# Reading an Antibody Interface on a Response Regulator

The target is a response regulator from Chloroflexota, a member of a family of bacterial signaling proteins that are switched by phosphorylation. The binder is an antibody Fv, with a heavy chain (HC) and a light chain (LC). Both the structures and the effects on binding discussed here are computed estimates; no experiment has tested them.

Target sequence: MADAIMIVDDDRDFRTTLHEISQDEGWGVVSTEDGYQAIQLASMSPFDLVFMDIRMPGIDGVETFLKIKETLPECMVVMMTGHADQSLIKKALREGAITCLRKPVSIEQVLEIASKALPQR

Starting binder, HC and LC: VH: QVQLVESGGGLVKPGGSLRLSCAASGFLIVFFSMTWIRQAPGQGLEWVSYISSDGSDIYYADSVKGRFTISRDNAKNSLFLQMNSLRVEDTAVYYCARGIYDPILDVWGQGTTVTVSS VL: DIQMTQSPSSLSASVGDRVTITCRASQSISEYLNWYQQKPGKAPKLLIYAADFPLSGVPSRFSGSGSGTDFTLTISSLQPEDFATYYCQQDYDLEGVTFGQGTRLEIK

Here is the predicted structure of the unmutated complex.
Amino acid sequence: MADAIMIVDDDRDFRTTLHEISQDEGWGVVSTEDGYQAIQLASMSPFDLVFMDIRMPGIDGVETFLKIKETLPECMVVMMTGHADQSLIKKALREGAITCLRKPVSIEQVLEIASKALPQR
Amino acid sequence: QVQLVESGGGLVKPGGSLRLSCAASGFLIVFFSMTWIRQAPGQGLEWVSYISSDGSDIYYADSVKGRFTISRDNAKNSLFLQMNSLRVEDTAVYYCARGIYDPILDVWGQGTTVTVSS
Amino acid sequence: DIQMTQSPSSLSASVGDRVTITCRASQSISEYLNWYQQKPGKAPKLLIYAADFPLSGVPSRFSGSGSGTDFTLTISSLQPEDFATYYCQQDYDLEGVTFGQGTRLEIK
Repeated sequence: MADAIMIVDDDRDFRTTLHEISQDEGWGVVSTEDGYQAIQLASMSPFDLVFMDIRMPGIDGVETFLKIKETLPECMVVMMTGHADQSLIKKALREGAITCLRKPVSIEQVLEIASKALPQR
Repeated sequence: QVQLVESGGGLVKPGGSLRLSCAASGFLIVFFSMTWIRQAPGQGLEWVSYISSDGSDIYYADSVKGRFTISRDNAKNSLFLQMNSLRVEDTAVYYCARGIYDPILDVWGQGTTVTVSS
Repeated sequence: DIQMTQSPSSLSASVGDRVTITCRASQSISEYLNWYQQKPGKAPKLLIYAADFPLSGVPSRFSGSGSGTDFTLTISSLQPEDFATYYCQQDYDLEGVTFGQGTRLEIK
């Protein structure tokens, strides 16, 4: 079974809880806090949906998204932002992210998006 | 292909009620915030109400607060506006719109006309 | 309640003219300003978001600028299809989204 969802966010509790609940729903979920690792994971597995923190140490979420799109051009990407730099939000939307969601993004919201966007396989 | 279609407008007497619907096709509203905007005849655009993608934040213009209720049904891919205690000044074309990063309104419906008149 | 004031309320111009429409906010809204075009009998269309970012497919003659309280929409060479009313809109305050009153552009 291919992994369907990648979560790129530095909040360990959010990642752990979402990972556990998503496994109960039957989706393959991979999580990471590192944009470079996210790019590597995308080269190894065909993800359908990515939730991406727009600000990360090192490589930001928009640059990470652009690299992932080189490998997975059909992947749906939703950015997650707090008081994010307006220039990063502009760039993400220009480059084809579906939308930017304001943090905090709840687990219920992630699961509802996944259930509607990822048909059961 | 991406489309919003409003319905439910009509003629109603002052004090009456109407329920507007907005059906989305070509995209899933679960990703987006949604907004109602109205335009009275010969007038400019007036924001009416906003609902966040998960429904956790809901806001109203002061002119409609307490009388109008926005809601969404992500399973039916639809947005609603319940309008109660209607007044003549509520007469307008009502548009629904989708918001990317709240509320950059990039997709609008064609509007539905509400006329409040005796 | 952030007031958005557009200038002018209306103007007439000839095909090929450069047209500038301004929008002033009653307080700083950073770059949280969007521009819409509305043709008679039609729904508005988004042209520019975040003050200066054109939506994909918007003709290059349309540009936006500004930050803080003063914003402009410029049409560099007016075309006959640009006859419309133009609105600015702030999305800085989600609890009270507001539009400018509109600028009606007529082609001579």

Residues are numbered sequentially along each chain. A name with HC or LC belongs to the binder; a bare name such as K90 belongs to the target.

## The site and the starting contacts

The site combines helix, strand and loop. One helical stretch offers Q86, I89, K90, L93 and R94; another offers Q109, E112, I113, K116 and A117. Between them lie V78, T81, I98, T99, C100 and R102. The surface is thus greasy in places, with several positive charges around it.

In the starting model, CDR-H1 supplies mostly apolar side chains: HC L28 touches K116 and A117, HC V30 meets E112, I113 and K116, HC F31 reaches V78, I98, I113 and A117, and HC F32 covers I98 and T99. HC S53 hydrogen-bonds to Q109, beside HC D54, and HC N74 hydrogen-bonds to E112. In CDR-H3, HC Y101 contacts T81, I89 and C100, while HC D102 forms a salt bridge with R102. On the light chain, E31 and D52 both pair with K90, Y32 meets Q86, Y49 touches L93, A50 contacts K90, and F53 lies against K90 and R94.

Each mutant below is compared with the parent, meaning the best design so far.

## CDR-H3 and its light-chain neighbors

HC I100->L / LC Y49->W, compared with the parent, is predicted to enhance affinity for the target. HC 100 sits in CDR-H3, where isoleucine makes only slight contact with L93, I98 and T99. Leucine settles against L93, and its backbone hydrogen-bonds to T99. LC 49 is a framework position; tyrosine touches L93 alone, whereas tryptophan also covers I89 and K90. The backbone hydrogen bond from LC A50 to K90 disappears. The gain plausibly reflects more apolar contact around L93, but the two replacements come together, so neither can claim it. Both are carried forward in the new parent.

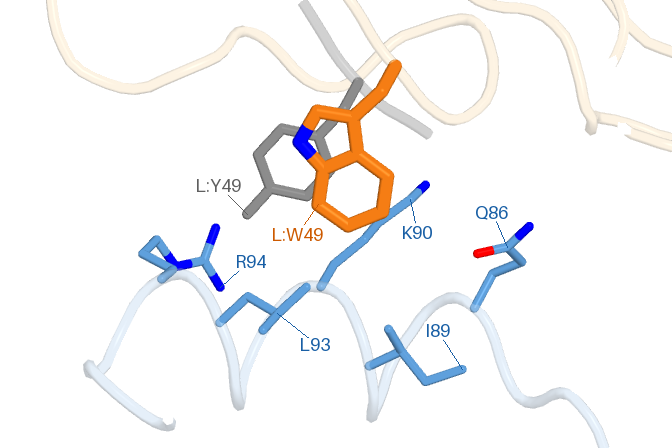
LC Y49->W beside target residues I89, K90 and L93, with the old side chain in gray, the new one in orange and the target's residues in blue. These views use one predicted model apiece and draw its polar contacts as dashes; some don't hold up in repeat predictions, and the text doesn't count them.

Affinity for the target after HC Y101->F / LC D52->S: sharply reduced, by prediction. HC Y101, in CDR-H3, contacts I89 and C100 in the parent. LC D52, in CDR-L2, holds a salt bridge with K90. The mutant's modeled arrangement is too uncertain to show what the new side chains do. Serine carries no charge, so losing the attraction to K90 is a reasonable suspect, but this pair cannot separate that loss from the effect of phenylalanine. The parent stays.

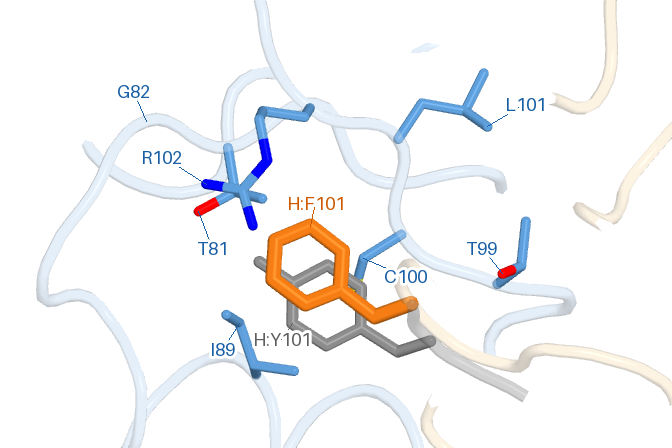
HC Y101->F, drawn with target residues I89, C100 and R102.

Applied to the parent, HC Y101->R strongly disfavors binding in the prediction. This time the replacement stands alone. Arginine keeps the contacts with I89 and C100 and adds a hydrogen bond to Q86, yet it also brings a positive charge close to the target's R102. Elsewhere, LC W49 loses its contact with I89. Repulsion between like charges is the likeliest reason, and the new hydrogen bond evidently does not make up for it in the model. The parent is unchanged.

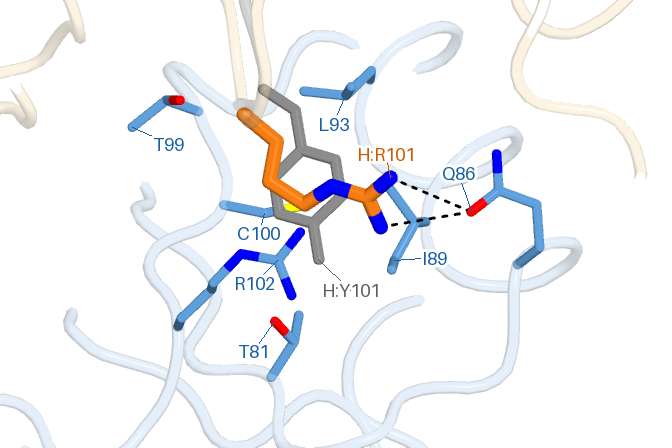
HC Y101->R among target residues Q86, I89, C100 and R102.

## CDR-H3 together with CDR-H2 and CDR-L1

Per the model, HC D54->L / HC Y101->I probably impairs recognition of the target. HC D54, in CDR-H2, touches Q109; leucine there reaches E108, Q109 and E112. At HC 101, isoleucine retains I89 and C100 and picks up L93. HC N74 shifts its packing from E112 to K116. Contacts have been gained overall, so a simple tally does not explain the decline. One inference is that greasy side chains are a poor trade here: leucine now lies beside acidic E108 and E112, and isoleucine lacks tyrosine's aromatic ring. Which replacement matters more is unresolved, and neither is kept.

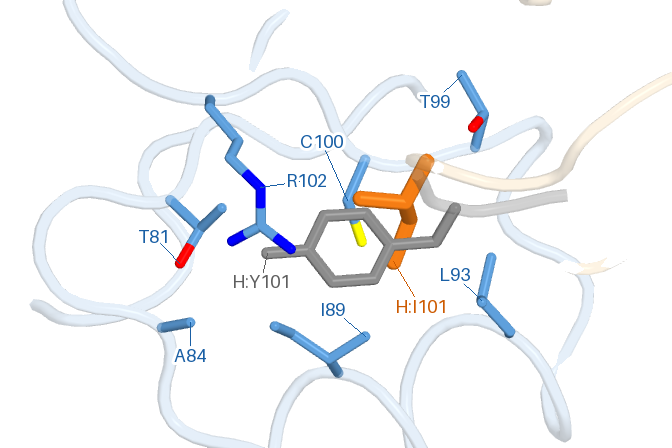
HC Y101->I, shown with target residues I89, L93 and C100.

Comment attached to HC L100->I / LC E31->N: predicted to hurt binding. The first replacement returns CDR-H3 to the isoleucine of the starting design. Leucine's packing against L93 and its backbone hydrogen bond to T99 both give way to slight contact with those residues. In CDR-L1, LC E31 has a salt bridge with K90; asparagine, being neutral, hydrogen-bonds to Q86 instead. HC Y101 gains a contact with T81. The lost charge pairing and the weaker hold on L93 could each contribute, and the mutant does not divide the blame. The parent keeps HC L100 and LC E31.

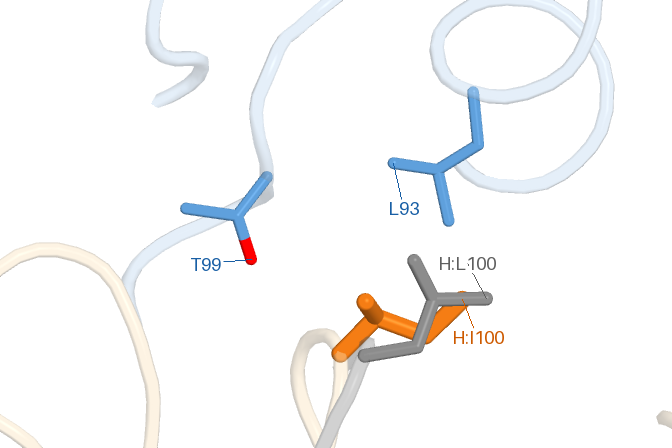
HC L100->I next to target residues L93 and T99.

## The charge at R102 and the polar patch at Q86

HC D102->E, compared with the parent, is predicted to enhance affinity for the target. HC 102 sits in CDR-H3 opposite R102. Aspartate forms a salt bridge with that arginine, and so does glutamate, so the listed contacts do not account for the gain. Glutamate has the same charge on a longer side chain, which may suit this pairing better, though that is only an inference. The replacement is carried forward, and the new parent has HC E102.

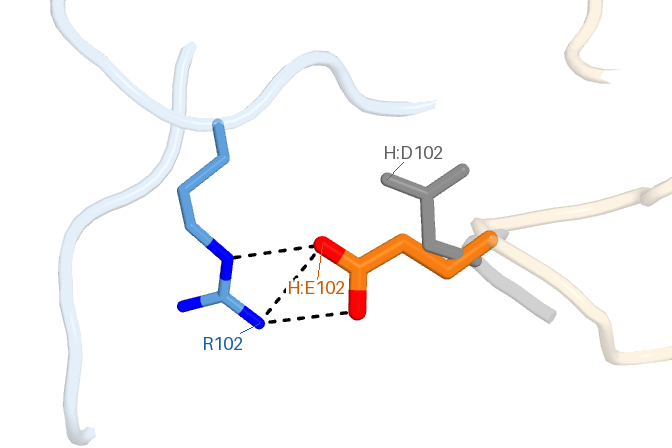
HC D102->E facing target residue R102.

Affinity for the target after LC Y32->T: essentially unchanged, by prediction. LC Y32, in CDR-L1, lies against Q86 in the parent. Threonine is much smaller and makes no lasting contact with the target. A visible contact is therefore lost at almost no predicted cost, which suggests that this one contributes little. A contact in a model is not automatically a source of affinity. With no gain to carry forward, the parent keeps tyrosine.

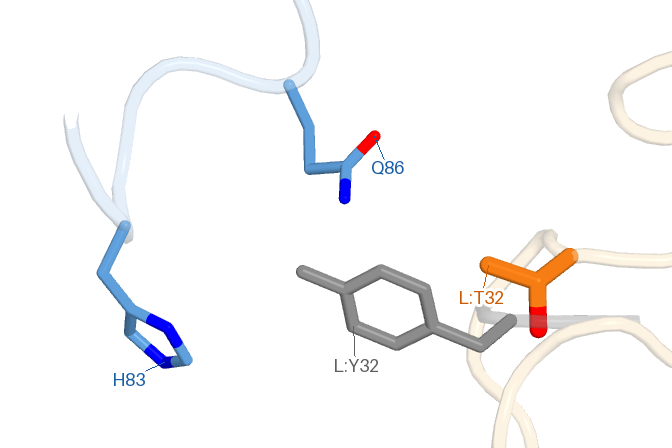
LC Y32->T near target residues H83 and Q86.

## CDR-H1, CDR-H2 and the light-chain patch around K90

Applied to the parent, HC F31->T / HC S53->F strongly disfavors binding in the prediction. HC F31 is a CDR-H1 side chain spread over V78, I98, I113 and A117, a largely apolar surface. HC S53, in CDR-H2, hydrogen-bonds to Q109. The mutant's placement on the target is not reliable enough to describe new contacts. Threonine is smaller and more polar than phenylalanine, so a weaker fit to the greasy surface is a sensible inference. Phenylalanine at HC 53 also cannot make serine's side-chain hydrogen bonds, and the two effects remain tangled. The parent stands.

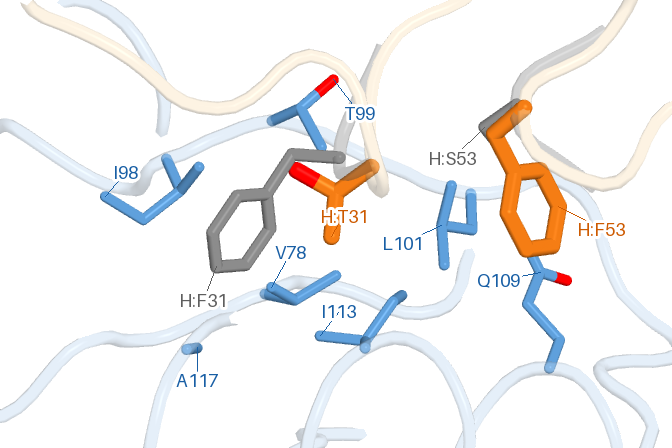
HC F31->T / HC S53->F, laid onto the earlier design's pose, with target residues V78, I98, Q109, I113 and A117.

Per the model, HC D54->G / LC W49->Y probably impairs recognition of the target. Glycine has no side chain to offer and leaves only a slight contact with Q109. Tyrosine at LC 49 keeps L93 but gives up I89 and K90, while the backbone hydrogen bond from LC A50 to K90 returns. The light-chain half reverses a replacement made in the first mutant, and the predicted direction reverses too. That agrees with a useful role for the larger tryptophan, but both comparisons include a second replacement, so the support is indirect. The parent retains HC D54 and LC W49.

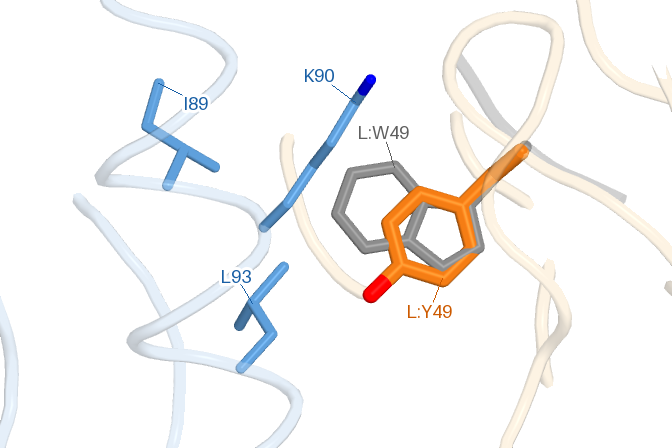
LC W49->Y against target residues I89, K90 and L93.

Comment attached to HC L28->D: predicted to hurt binding. This is a single replacement in CDR-H1. Leucine touches A117 in the parent; aspartate leaves A117 and forms a salt bridge with K116. On paper the exchange looks attractive, yet the prediction goes the other way. A likely reading is that an apolar side chain suits this spot better than a charged one, even with an opposite charge in reach. The parent keeps HC L28.

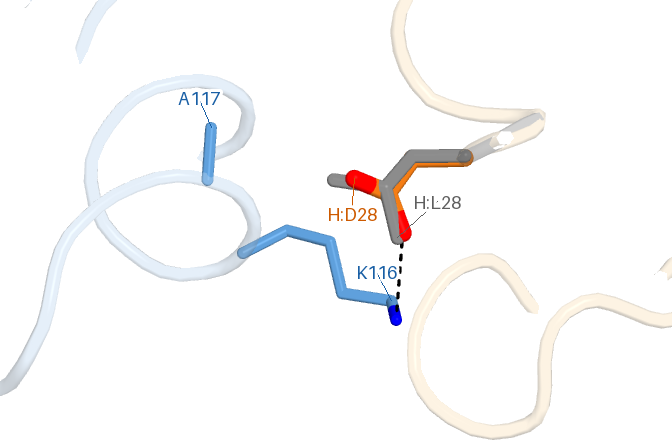
HC L28->D beside target residues K116 and A117.

LC F53->R, compared with the parent, is predicted to reduce affinity for the target by a large margin. LC F53, in CDR-L2, lies across K90 and R94. Arginine still touches K90 but loses R94. Both target residues are positively charged, so adding a third positive charge probably brings repulsion where the phenylalanine ring brought none. The replacement is not kept.

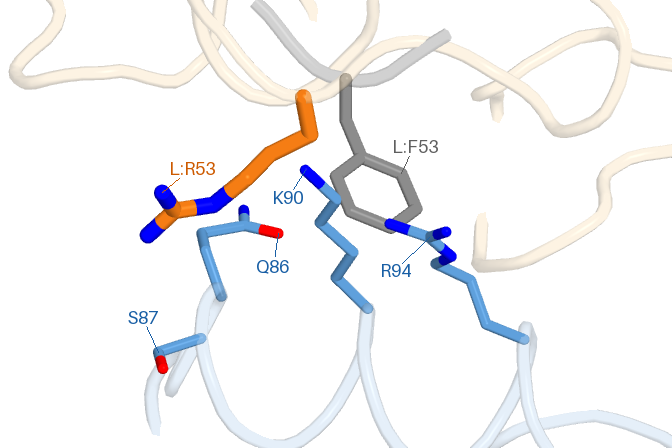
LC F53->R close to target residues K90 and R94.

## CDR-H3 against the strand, and its CDR-H1 neighbor

Affinity for the target after HC Y101->F / HC P103->G: improved, by prediction. In this parent, HC Y101 contacts I89 and C100 and hydrogen-bonds to R102. Phenylalanine gives up that hydrogen bond but covers T81, I89, C100 and R102. HC 103 touches nothing on the target before or after, although glycine is a more flexible residue than proline and could alter the loop. HC E102 now packs against R102 as well as pairing with it, while LC F53 loses its contact with K90. Broader contact by the apolar ring may help, but the credit stays shared. Phenylalanine also appears in the earlier, strongly disfavored pair with LC D52->S, so it is evidently not sufficient by itself to secure a gain. Both replacements enter the new parent.

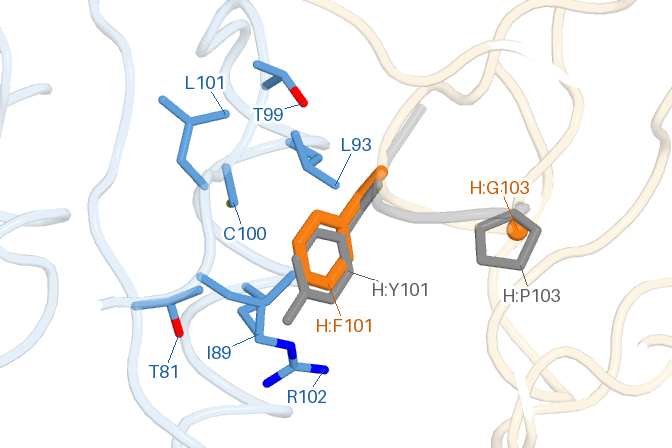
HC Y101->F / HC P103->G with target residues T81, I89, C100 and R102.

Applied to the parent, HC F32->V / HC F101->Y strongly disfavors binding in the prediction. HC F32, in CDR-H1, covers I98 and T99; valine is smaller and has no ring. At HC 101, tyrosine restores the hydroxyl that the previous mutant removed. The modeled complex is too unsettled for its new contacts to be read. Since tyrosine at HC 101 serves well enough in earlier parents, the loss of the HC F32 ring is a plausible contributor, though not an isolated one. The parent stays.

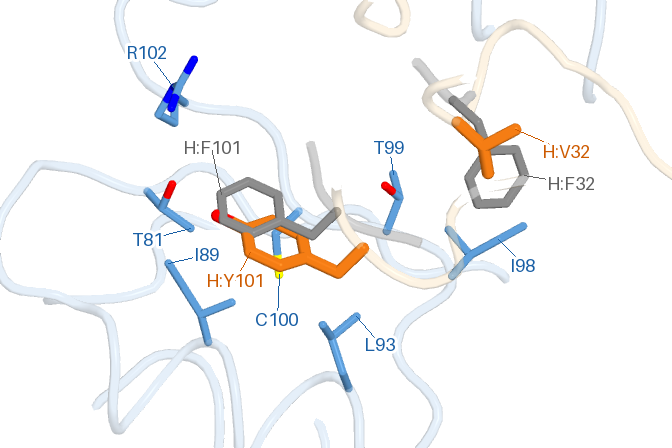
HC F32->V / HC F101->Y around target residues I89, I98, T99, C100 and R102.

Per the model, HC L100->Y very probably impairs recognition of the target, and the predicted loss is large. Tyrosine still packs against L93, keeps the backbone hydrogen bond to T99, and adds a side-chain hydrogen bond to the backbone of L93. The only recorded loss is elsewhere, where HC F31 no longer touches L49. The contacts alone do not explain so large a drop; the bulk of tyrosine may be hard to accommodate at this position. The parent keeps leucine.

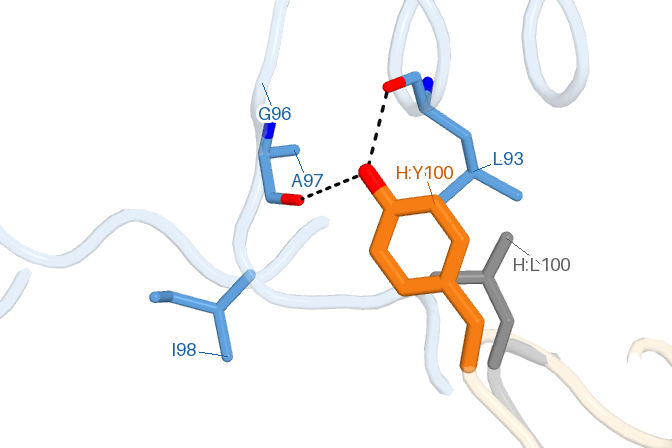
HC L100->Y with target residues L93, G96, A97 and I98.

## The final design

The best design overall is the mutant that introduced HC F101 and HC G103. Relative to the start it carries HC I100->L, HC Y101->F, HC D102->E, HC P103->G and LC Y49->W, and its predicted affinity is far better.

Final binder, HC and LC: VH: QVQLVESGGGLVKPGGSLRLSCAASGFLIVFFSMTWIRQAPGQGLEWVSYISSDGSDIYYADSVKGRFTISRDNAKNSLFLQMNSLRVEDTAVYYCARGLFEGILDVWGQGTTVTVSS VL: DIQMTQSPSSLSASVGDRVTITCRASQSISEYLNWYQQKPGKAPKLLIWAADFPLSGVPSRFSGSGSGTDFTLTISSLQPEDFATYYCQQDYDLEGVTFGQGTRLEIK

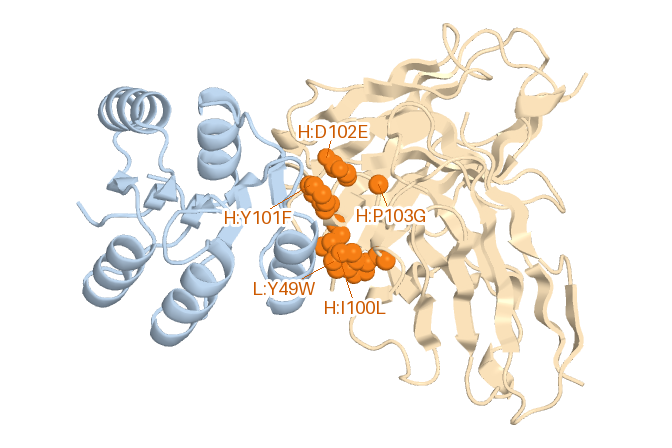
The whole final complex, with the target in pale blue, the binder in pale orange, and the side chains that differ from the start as orange spheres.

## What this target wants from a binder

The predictions favor apolar side chains from CDR-H1. Leucine at HC 28 is preferred over aspartate in a clean comparison, and the aromatic rings at HC 31 and HC 32 look valuable over V78, I98, T99, I113 and A117, though each was replaced only alongside another residue.

In CDR-H3, the predictions favor leucine at HC 100: tyrosine is strongly disfavored on its own, and isoleucine is the weaker partner in both paired comparisons. HC 101 suits an aromatic ring, with phenylalanine in the final design, and arginine is best avoided near R102. HC 102 wants an acid to pair with that same arginine, and glutamate is predicted to beat aspartate. Glycine at HC 103 is part of a favorable pair, with its own share unknown.

Around K90 and R94, the light chain should avoid added positive charge, as LC F53->R shows most directly. Acids at LC 31 and LC 52 make sense opposite K90, and tryptophan at LC 49 fits its apolar surroundings, but the evidence for all three comes from paired replacements. The same caution applies to keeping HC S53 and HC D54 near Q109. LC 32 appears tolerant, since losing its contact with Q86 changes little.

The broader lesson is to match the character of each patch before counting contacts. Several mutants here gain a hydrogen bond, a salt bridge or extra packing and are still predicted to bind less well.